# Substitutions in a minibinder against a flagellar chaperone

The target is a flagellar biosynthesis/type III secretory pathway chaperone from Gammaproteobacteria.

Target sequence: MLDSNVTNFLKTAMSREETLCQTLFELLADEQKCYETQNIDEISTILKEKSKLLDELEKSSEHRLAVFGIKSLLKNHQDIYEQQIANNTELLDQWKSLKTAMFRCKTQNEINGRIIDLSQKSLERTVNIFKQSLRPNNLTTYSSKGKAQQTQLHISSAKA

Starting binder: MSEETEEEKTRKRFIRNHLPGKILLGGLMAVKLKIEGTKSKEEIREMVREHFKYVWEELLEKAKDKISEEDWEELVEIYKKSKKSLLEL

Backbone model:
């Protein structure tokens, strides 16, 4: 049974944590757009803001869990937390709302992970084009004397 | 030690995605400077070295215990490949 001071703290803590999750979701959606448009200045700003917000969320979760002596790294800490508030329907409803907000962030982060991976591969292709254009084709120049073999040697002179 | 929960996996995925985003940022900056032509080749290399030194020392090394070993090894490969390629830009 939770006293009224603890109940009020938990309501406030979960409400603030849910607001942080909503802000994180918006930031993750903006992050997706930045990678899709390759807006460097926006990416840099968003990554800094995301890092600060994740730290803030971690601290908020730790403060909430500390009410019950629950370590945030403890296996199944969310289930243990839920058991501690099980007798209060209002806290449970607020907890479900917070979990929903966290799940939206998880889902958007998975999308962003795939987009980052694709963007990195696209960047690697762009870099390779610049490297081929800037490399003096010395093998072509001094080995271009045999046309067909030179063409194959240029491909093979990346000579694995 | 303890088995990973879904919450731990989710947290590790957030940390995991931040790191490749930082690596990608370095590459996008280098390519942008190359296209603009406002920086010398050595100035671009110095920017790449400084950025990737920061990523390694302040992010990757500190993340080693906060993400899965598989993800860390993948990120190290992305880091090394990207750094090497950009220094040749």
């Amino acid at each position: 049974m939770l006293d009224s001071n603890v109940t009020n703290f938990l309501k406030t803590a979960m409400s603030r944590e849910e607001t942080l999750c909503q802000t994180l979701f918006e930031l993750l959606a903006d992050e997706q757009k930045c990678y899709e448009t390759q807006n460097i200045d926006e990416i840099s700003t968003i990554l800094k803001e995301k890092s600060k917000l994740l730290d803030e969320l971690e601290k908020s979760s730790e403060h909430r869990l500390a009410v019950f002596g629950i370590k945030s790294l403890l296996k199944n800490h969310q289930d243990i937390y839920e058991q501690q508030i099980a007798n209060n329907t209002e806290l449970l409803d607020q907890w479900k709302s917070l979990k929903t907000a966290m799940f939206r962030c998880k889902t958007q982060n998975e999308i962003n992970g795939r987009i980052i991976d694709l963007s990195q591969k696209s960047l690697e292709r762009t870099v390779n084009i610049f490297k081929q254009s800037l490399r003096p084709n010395n093998l072509t120049t001094y080995s271009s004397k045999g046309k067909a073999q030179q063409t194959q040697l240029h491909i093979s002179s990346a000579k694995a | 030690m303890s088995e990973e929960t879904e919450e731990e996996k989710t947290r590790k995925r957030f940390i995991r995605n931040h790191l490749p985003g930082k690596i990608l940022l370095g590459g996008l900056m280098a390519v942008k400077l190359k296209i603009e032509g406002t920086k010398s080749k050595e100035e671009i290399r110095e920017m790449v070295r400084e950025h990737f030194k920061y990523v390694w020392e302040e992010l990757l090394e500190k993340a080693k215990d906060k993400i899965s070993e598989e993800d860390w090894e993948e990120l190290v490969e992305i880091y090394k490949k990207s750094k090497k390629s950009l220094l040749e830009l």

All structures and binding effects described here are computed, not measured.

## The first helix and the loop before it

The first mutant combines T10D, L24N and L25I in the binder's first helix. Thr10 touches target Lys106, Leu24 lies against target Tyr35, Ser119, Gln120 and Leu123, and Leu25 meets target Ile40, Ile43 and Ser44. This variant is predicted to bind far worse, so the starting design remains the incumbent. No reliable bound arrangement emerges. A polar asparagine in a largely greasy site is a plausible cause, although the other substitutions may contribute.

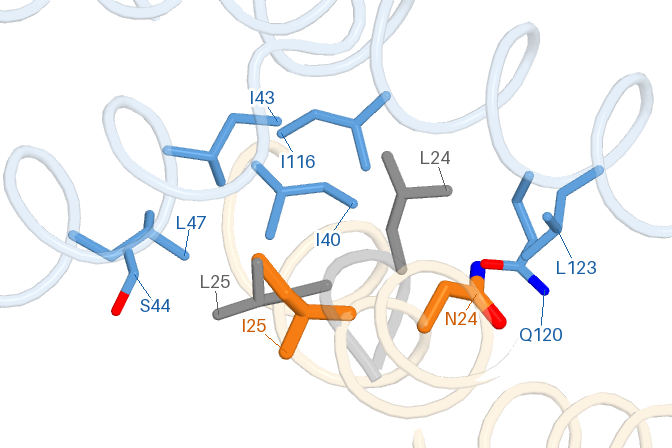
L25I and L24N, overlaid on the earlier pose near target Ile40, Ile43 and Leu123, with old side chains gray, new ones orange and target residues blue. Here and below, any dashes link polar atoms that lie close in one sampled model; the text follows the consensus of the predictions, so the two can differ.

Next come T5S, F14M and K22E. Binder Thr5 rests on target Lys75, Lys22 on target Leu47, and Phe14 among target Leu24, Leu28, Leu54, Cys105, Lys106 and Asn109. For this binder, the set is predicted to help binding, and it becomes the incumbent. The pose shifts: Ser5 forms a backbone hydrogen bond with Lys75, Glu22 stays on Leu47, and Met14 keeps all its neighbours except Lys106. Binder Arg11 loses its salt bridge to target Glu58. Flexible methionine may fit the leucine pocket more easily than a rigid ring.

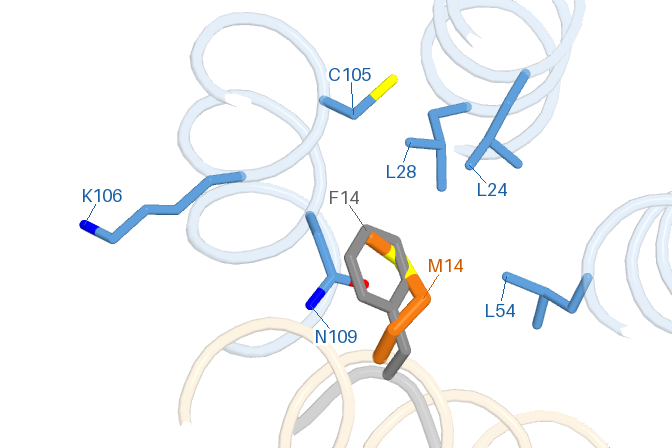
F14M beside target Leu24, Leu28, Leu54 and Asn109.

R11K and I35M alter binder Arg11, which now only grazes target Ser61, Ser72 and His77, and Ile35, which sits on target Phe130. With this pair, the modelled complex seems about as tightly bound, and the incumbent stands. Lys11 hydrogen-bonds to Ser61 and Met35 stays on Phe130. Both substitutions preserve side-chain character, which probably explains the tolerance.

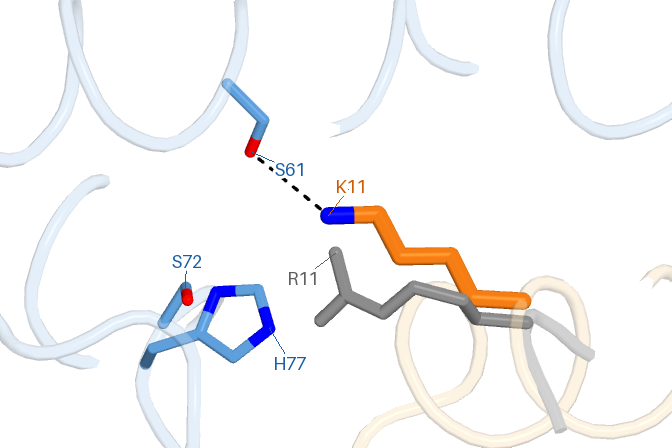
R11K near target Ser61, Ser72 and His77.

E4Q and E8L remove two binder acids facing a target loop: Glu4 lies on Lys75, and Glu8 brushes Ser72 and Leu73. The variant shows better predicted binding and takes over as incumbent. Gln4 stays on Lys75, Leu8 settles against Leu73, and binder Glu6 gains a salt bridge to target Lys106. The new leucine pairing is an attractive explanation, but it is not tested alone.

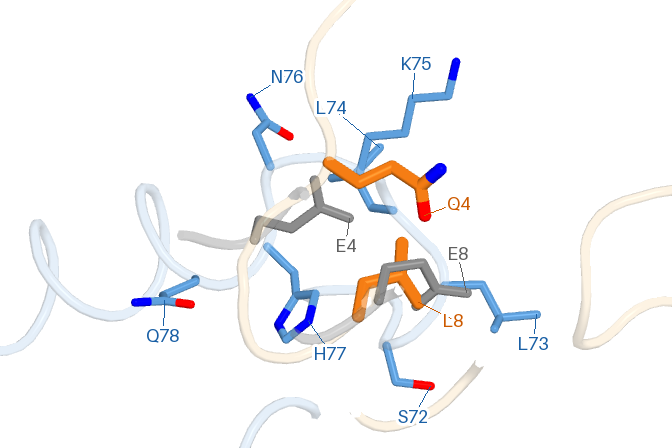
E8L and E4Q along the target segment from Ser72 to Gln78.

## The leucine pocket and surrounding sites

H18T, E58N and I78R span the binder's three helices. His18 contacts target Leu47, Lys50 and Ser51, whereas binder Glu58 and Ile78 have no persistent partner. This mutant is predicted to bind worse and is set aside. Thr18 reaches only Lys50, Asn58 remains uninvolved, and binder Ser5 and Glu6 lose contacts. Arg78 forms a salt bridge with target Asp117, which apparently cannot offset these losses.

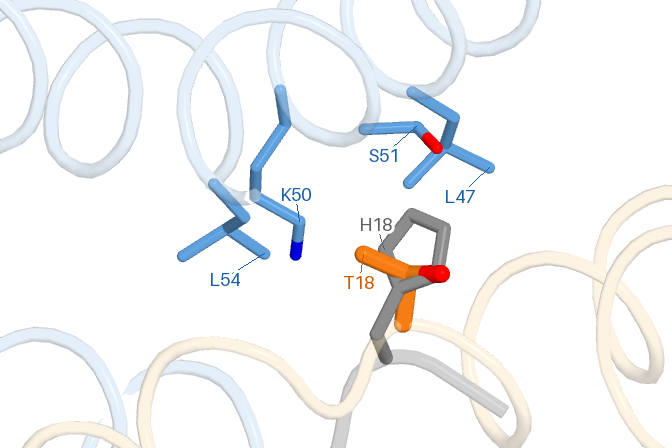
H18T facing target Leu47, Lys50, Ser51 and Leu54.

M14L, P20L and E22Q all fall in the first helix. Binder Met14 occupies the leucine pocket, Pro20 skims target Ile116, and Glu22 lies on target Leu47. Together they are predicted to help binding, giving a new incumbent. Leu14 keeps the pocket's leucines and Asn109, Gln22 keeps Leu47, and Leu20 covers target Ile116, Asp117 and Gln120. Salt bridges appear from binder Arg16 to Asp117 and from binder Lys81 to target Glu124. Removing a mid-helix proline, which cannot donate a backbone hydrogen bond, may steady this face.

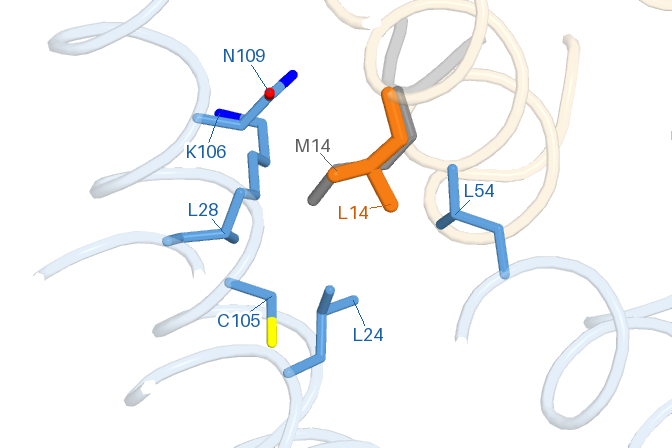
M14L among target Leu24, Leu28, Leu54 and Asn109.

S2T and Q4E change two binder loop residues that by now make only glancing contact with target Lys75. With both, the predicted complex seems about as tightly bound, and neither is retained. The replacements likewise just brush the target loop. This tolerance of Glu4 suggests that the earlier gain owes more to Leu8.

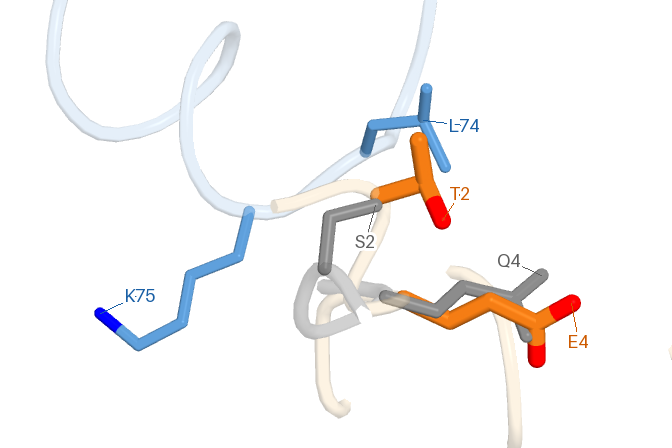
Q4E and S2T near target Leu74 and Lys75.

In the E6D, L14Q and I23V mutant, the binder residues replaced are Glu6, whose backbone hydrogen-bonds to target Gln78, Leu14 in the pocket, and Ile23, which grazes target Gln120. The variant shows poorer predicted binding and is dropped. Asp6 has no lasting contact, Val23 remains marginal, and Gln14 keeps Leu54 and Asn109 but loses target Leu24 and Leu28. A polar amide probably suits this nonpolar pocket poorly.

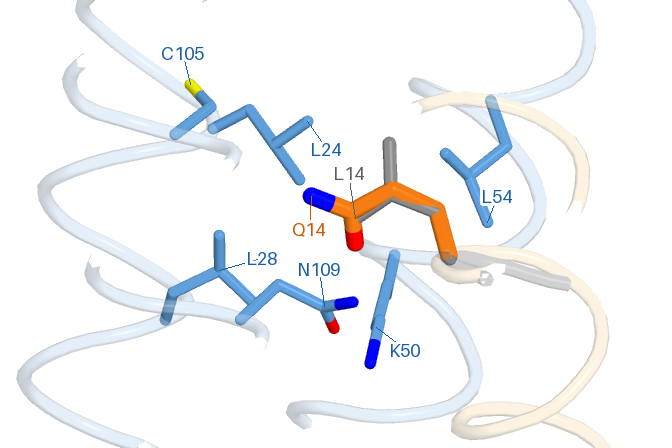
L14Q beside target Leu24, Leu28, Leu54 and Asn109.

L8E, L14F and L20P restore starting residues where binder leucines meet target Leu73, the pocket and the Ile116 patch, respectively. This variant is predicted to bind far worse, so the leucines stay. Glu8 and Pro20 make only faint contact, and the Arg16 bridge to target Asp117 disappears. Phe14 touches more residues than leucine does, adding target Cys105 and Lys106, yet this does not rescue the mutant. The loss cannot be assigned to a single reversion.

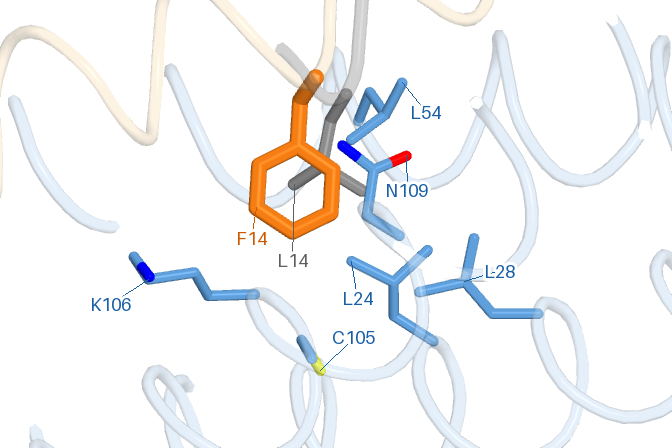
L14F among target Leu24, Leu28, Leu54, Cys105 and Lys106.

## The far half of the first helix

L20G and L28I replace binder Leu20, on target Ile116, Asp117 and Gln120, and binder Leu28, on target Ile40. The pair is predicted to be roughly binding-neutral, leaving the incumbent in place. Gly20 hardly reaches Ile116, though binder Leu24 now contacts it, and Ile28 turns to target Gln38. Since glycine is tolerated, any benefit of P20L may come more from losing proline than from leucine's bulk.

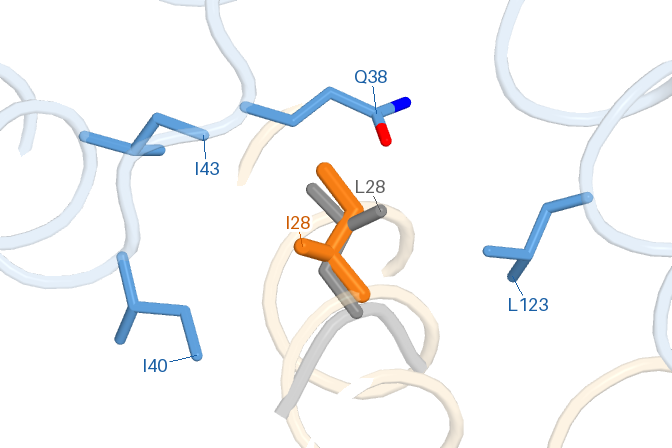
L28I near target Gln38, Ile40 and Ile43.

R11K returns alongside I23M and L24V. Binder Arg11 hydrogen-bonds to the backbone of target Ser72, Ile23 skims target Gln120, and Leu24 contacts target Tyr35, Ser119 and Leu123. The modelled complex seems about as tightly bound, and the mutant is not adopted. Lys11 bonds to target Ser61, Met23 stays peripheral, and Val24 trades Leu123 for Gln120. Set against the asparagine mutant, this suggests that nonpolar character matters more than exact size at position 24.

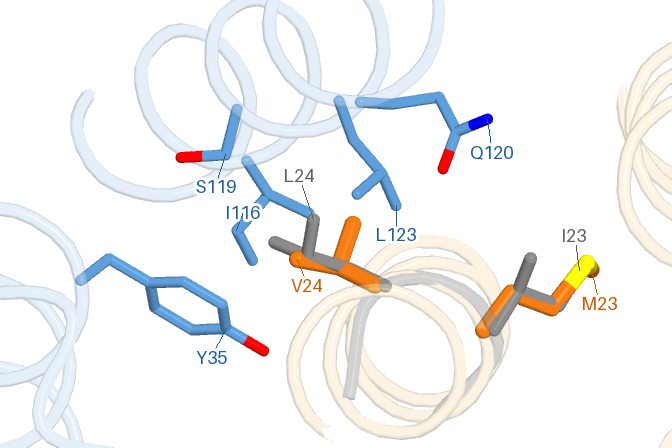
L24V and I23M near target Tyr35, Ser119, Gln120 and Leu123.

N17S, L28S and I35F affect binder Asn17, which hydrogen-bonds to both the side chain and backbone of target Asn109, Leu28 on target Ile40, and Ile35 on target Phe130. The variant shows essentially unchanged predicted binding, and the incumbent holds. Ser17 keeps the side-chain bond, while Ser28 and Phe35 keep their partners. These sites appear to accept quite different sizes.

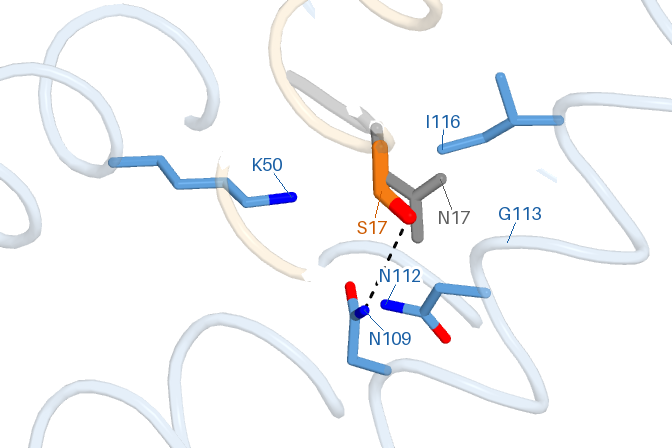
N17S near target Asn109, Asn112 and Gly113.

## The edges of the interface

E3G and K81I remove two binder charges: Glu3 grazes target Lys75 and Asn76, and Lys81, in the third helix, pairs with target Glu124. This variant is predicted to bind about as well and is not kept. Gly3 stays marginal and Ile81 loses contact. The salt bridge seems dispensable, perhaps because water competes for such charges.

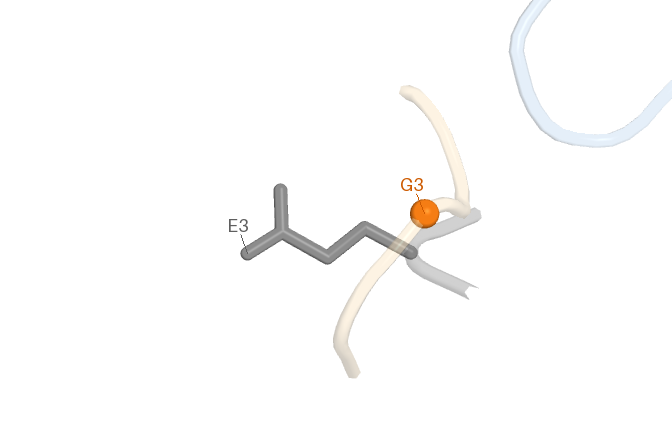
E3G, with no target residue close enough to be drawn.

Q4E is paired with E88L. Binder Gln4 brushes target Lys75, and Glu88, in the third helix, forms a salt bridge with target Lys131. For this binder, the combination is predicted to be about neutral, so the incumbent continues. Glu4 and Leu88 scarcely reach those lysines, suggesting that this bridge also contributes little.

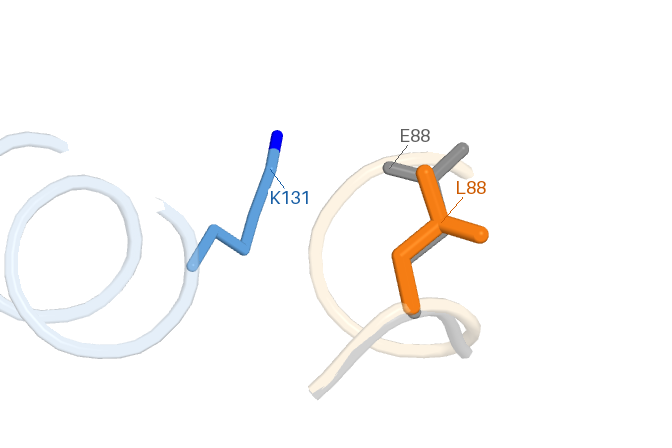
E88L next to target Lys131.

E7Q and R16L neutralize two first-helix residues. Binder Glu7 pairs with target Arg64, hydrogen-bonds to Ser61 and Gln78, and touches His77 and Met102, but lies near the like-charged Glu17. Binder Arg16 pairs with target Asp117. With these substitutions, the predicted complex seems about as tightly bound, and the incumbent is unchanged. Gln7 keeps its backbone bond to Gln78 and meets target Trp95, while Leu16 disengages. Relief of repulsion from Glu17 may balance the lost salt bridges.

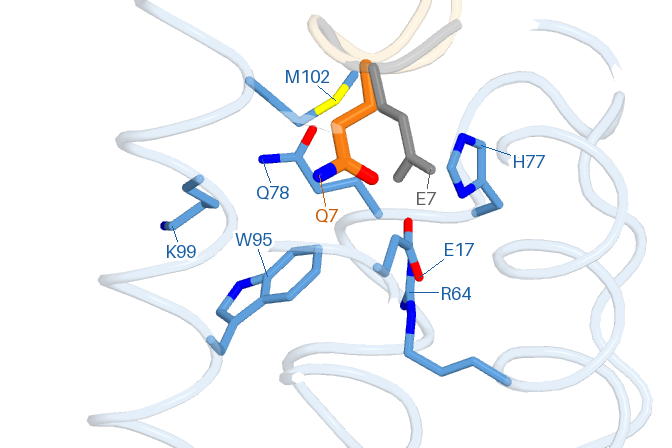
E7Q among target Glu17, Arg64, Gln78 and Trp95.

## What the target wants

The best design carries E4Q, T5S, E8L, F14L, P20L and K22Q. It has a confidently modelled interface and is predicted to bind far better than the start.

Final binder: MSEQSEELKTRKRLIRNHLLGQILLGGLMAVKLKIEGTKSKEEIREMVREHFKYVWEELLEKAKDKISEEDWEELVEIYKKSKKSLLEL

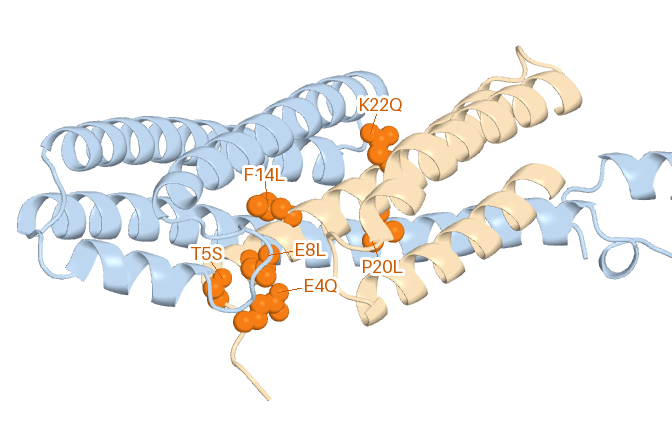
The final complex, with the target pale blue, the binder pale orange and side chains that differ from the start as orange spheres.

The predictions favor an interface carried by the binder's first helix: leucine at 8 against target Leu73, an aliphatic residue at 14 in the pocket of target Leu24, Leu28 and Leu54, and leucine or valine at 24 beside target Tyr35. They also favor keeping His18 across target Leu47, Lys50 and Ser51, with a hydrogen-bonding side chain at 17 for target Asn109. Binder positions 2 to 4, 28 and 35 appear permissive, and the salt bridges from 16, 81 and 88 each seem optional.

Because the substitutions come in groups, the cautions are inferences. The predictions argue against polar amides at 14 or 24, threonine at 18, and the combination of Glu8, Phe14 and Pro20.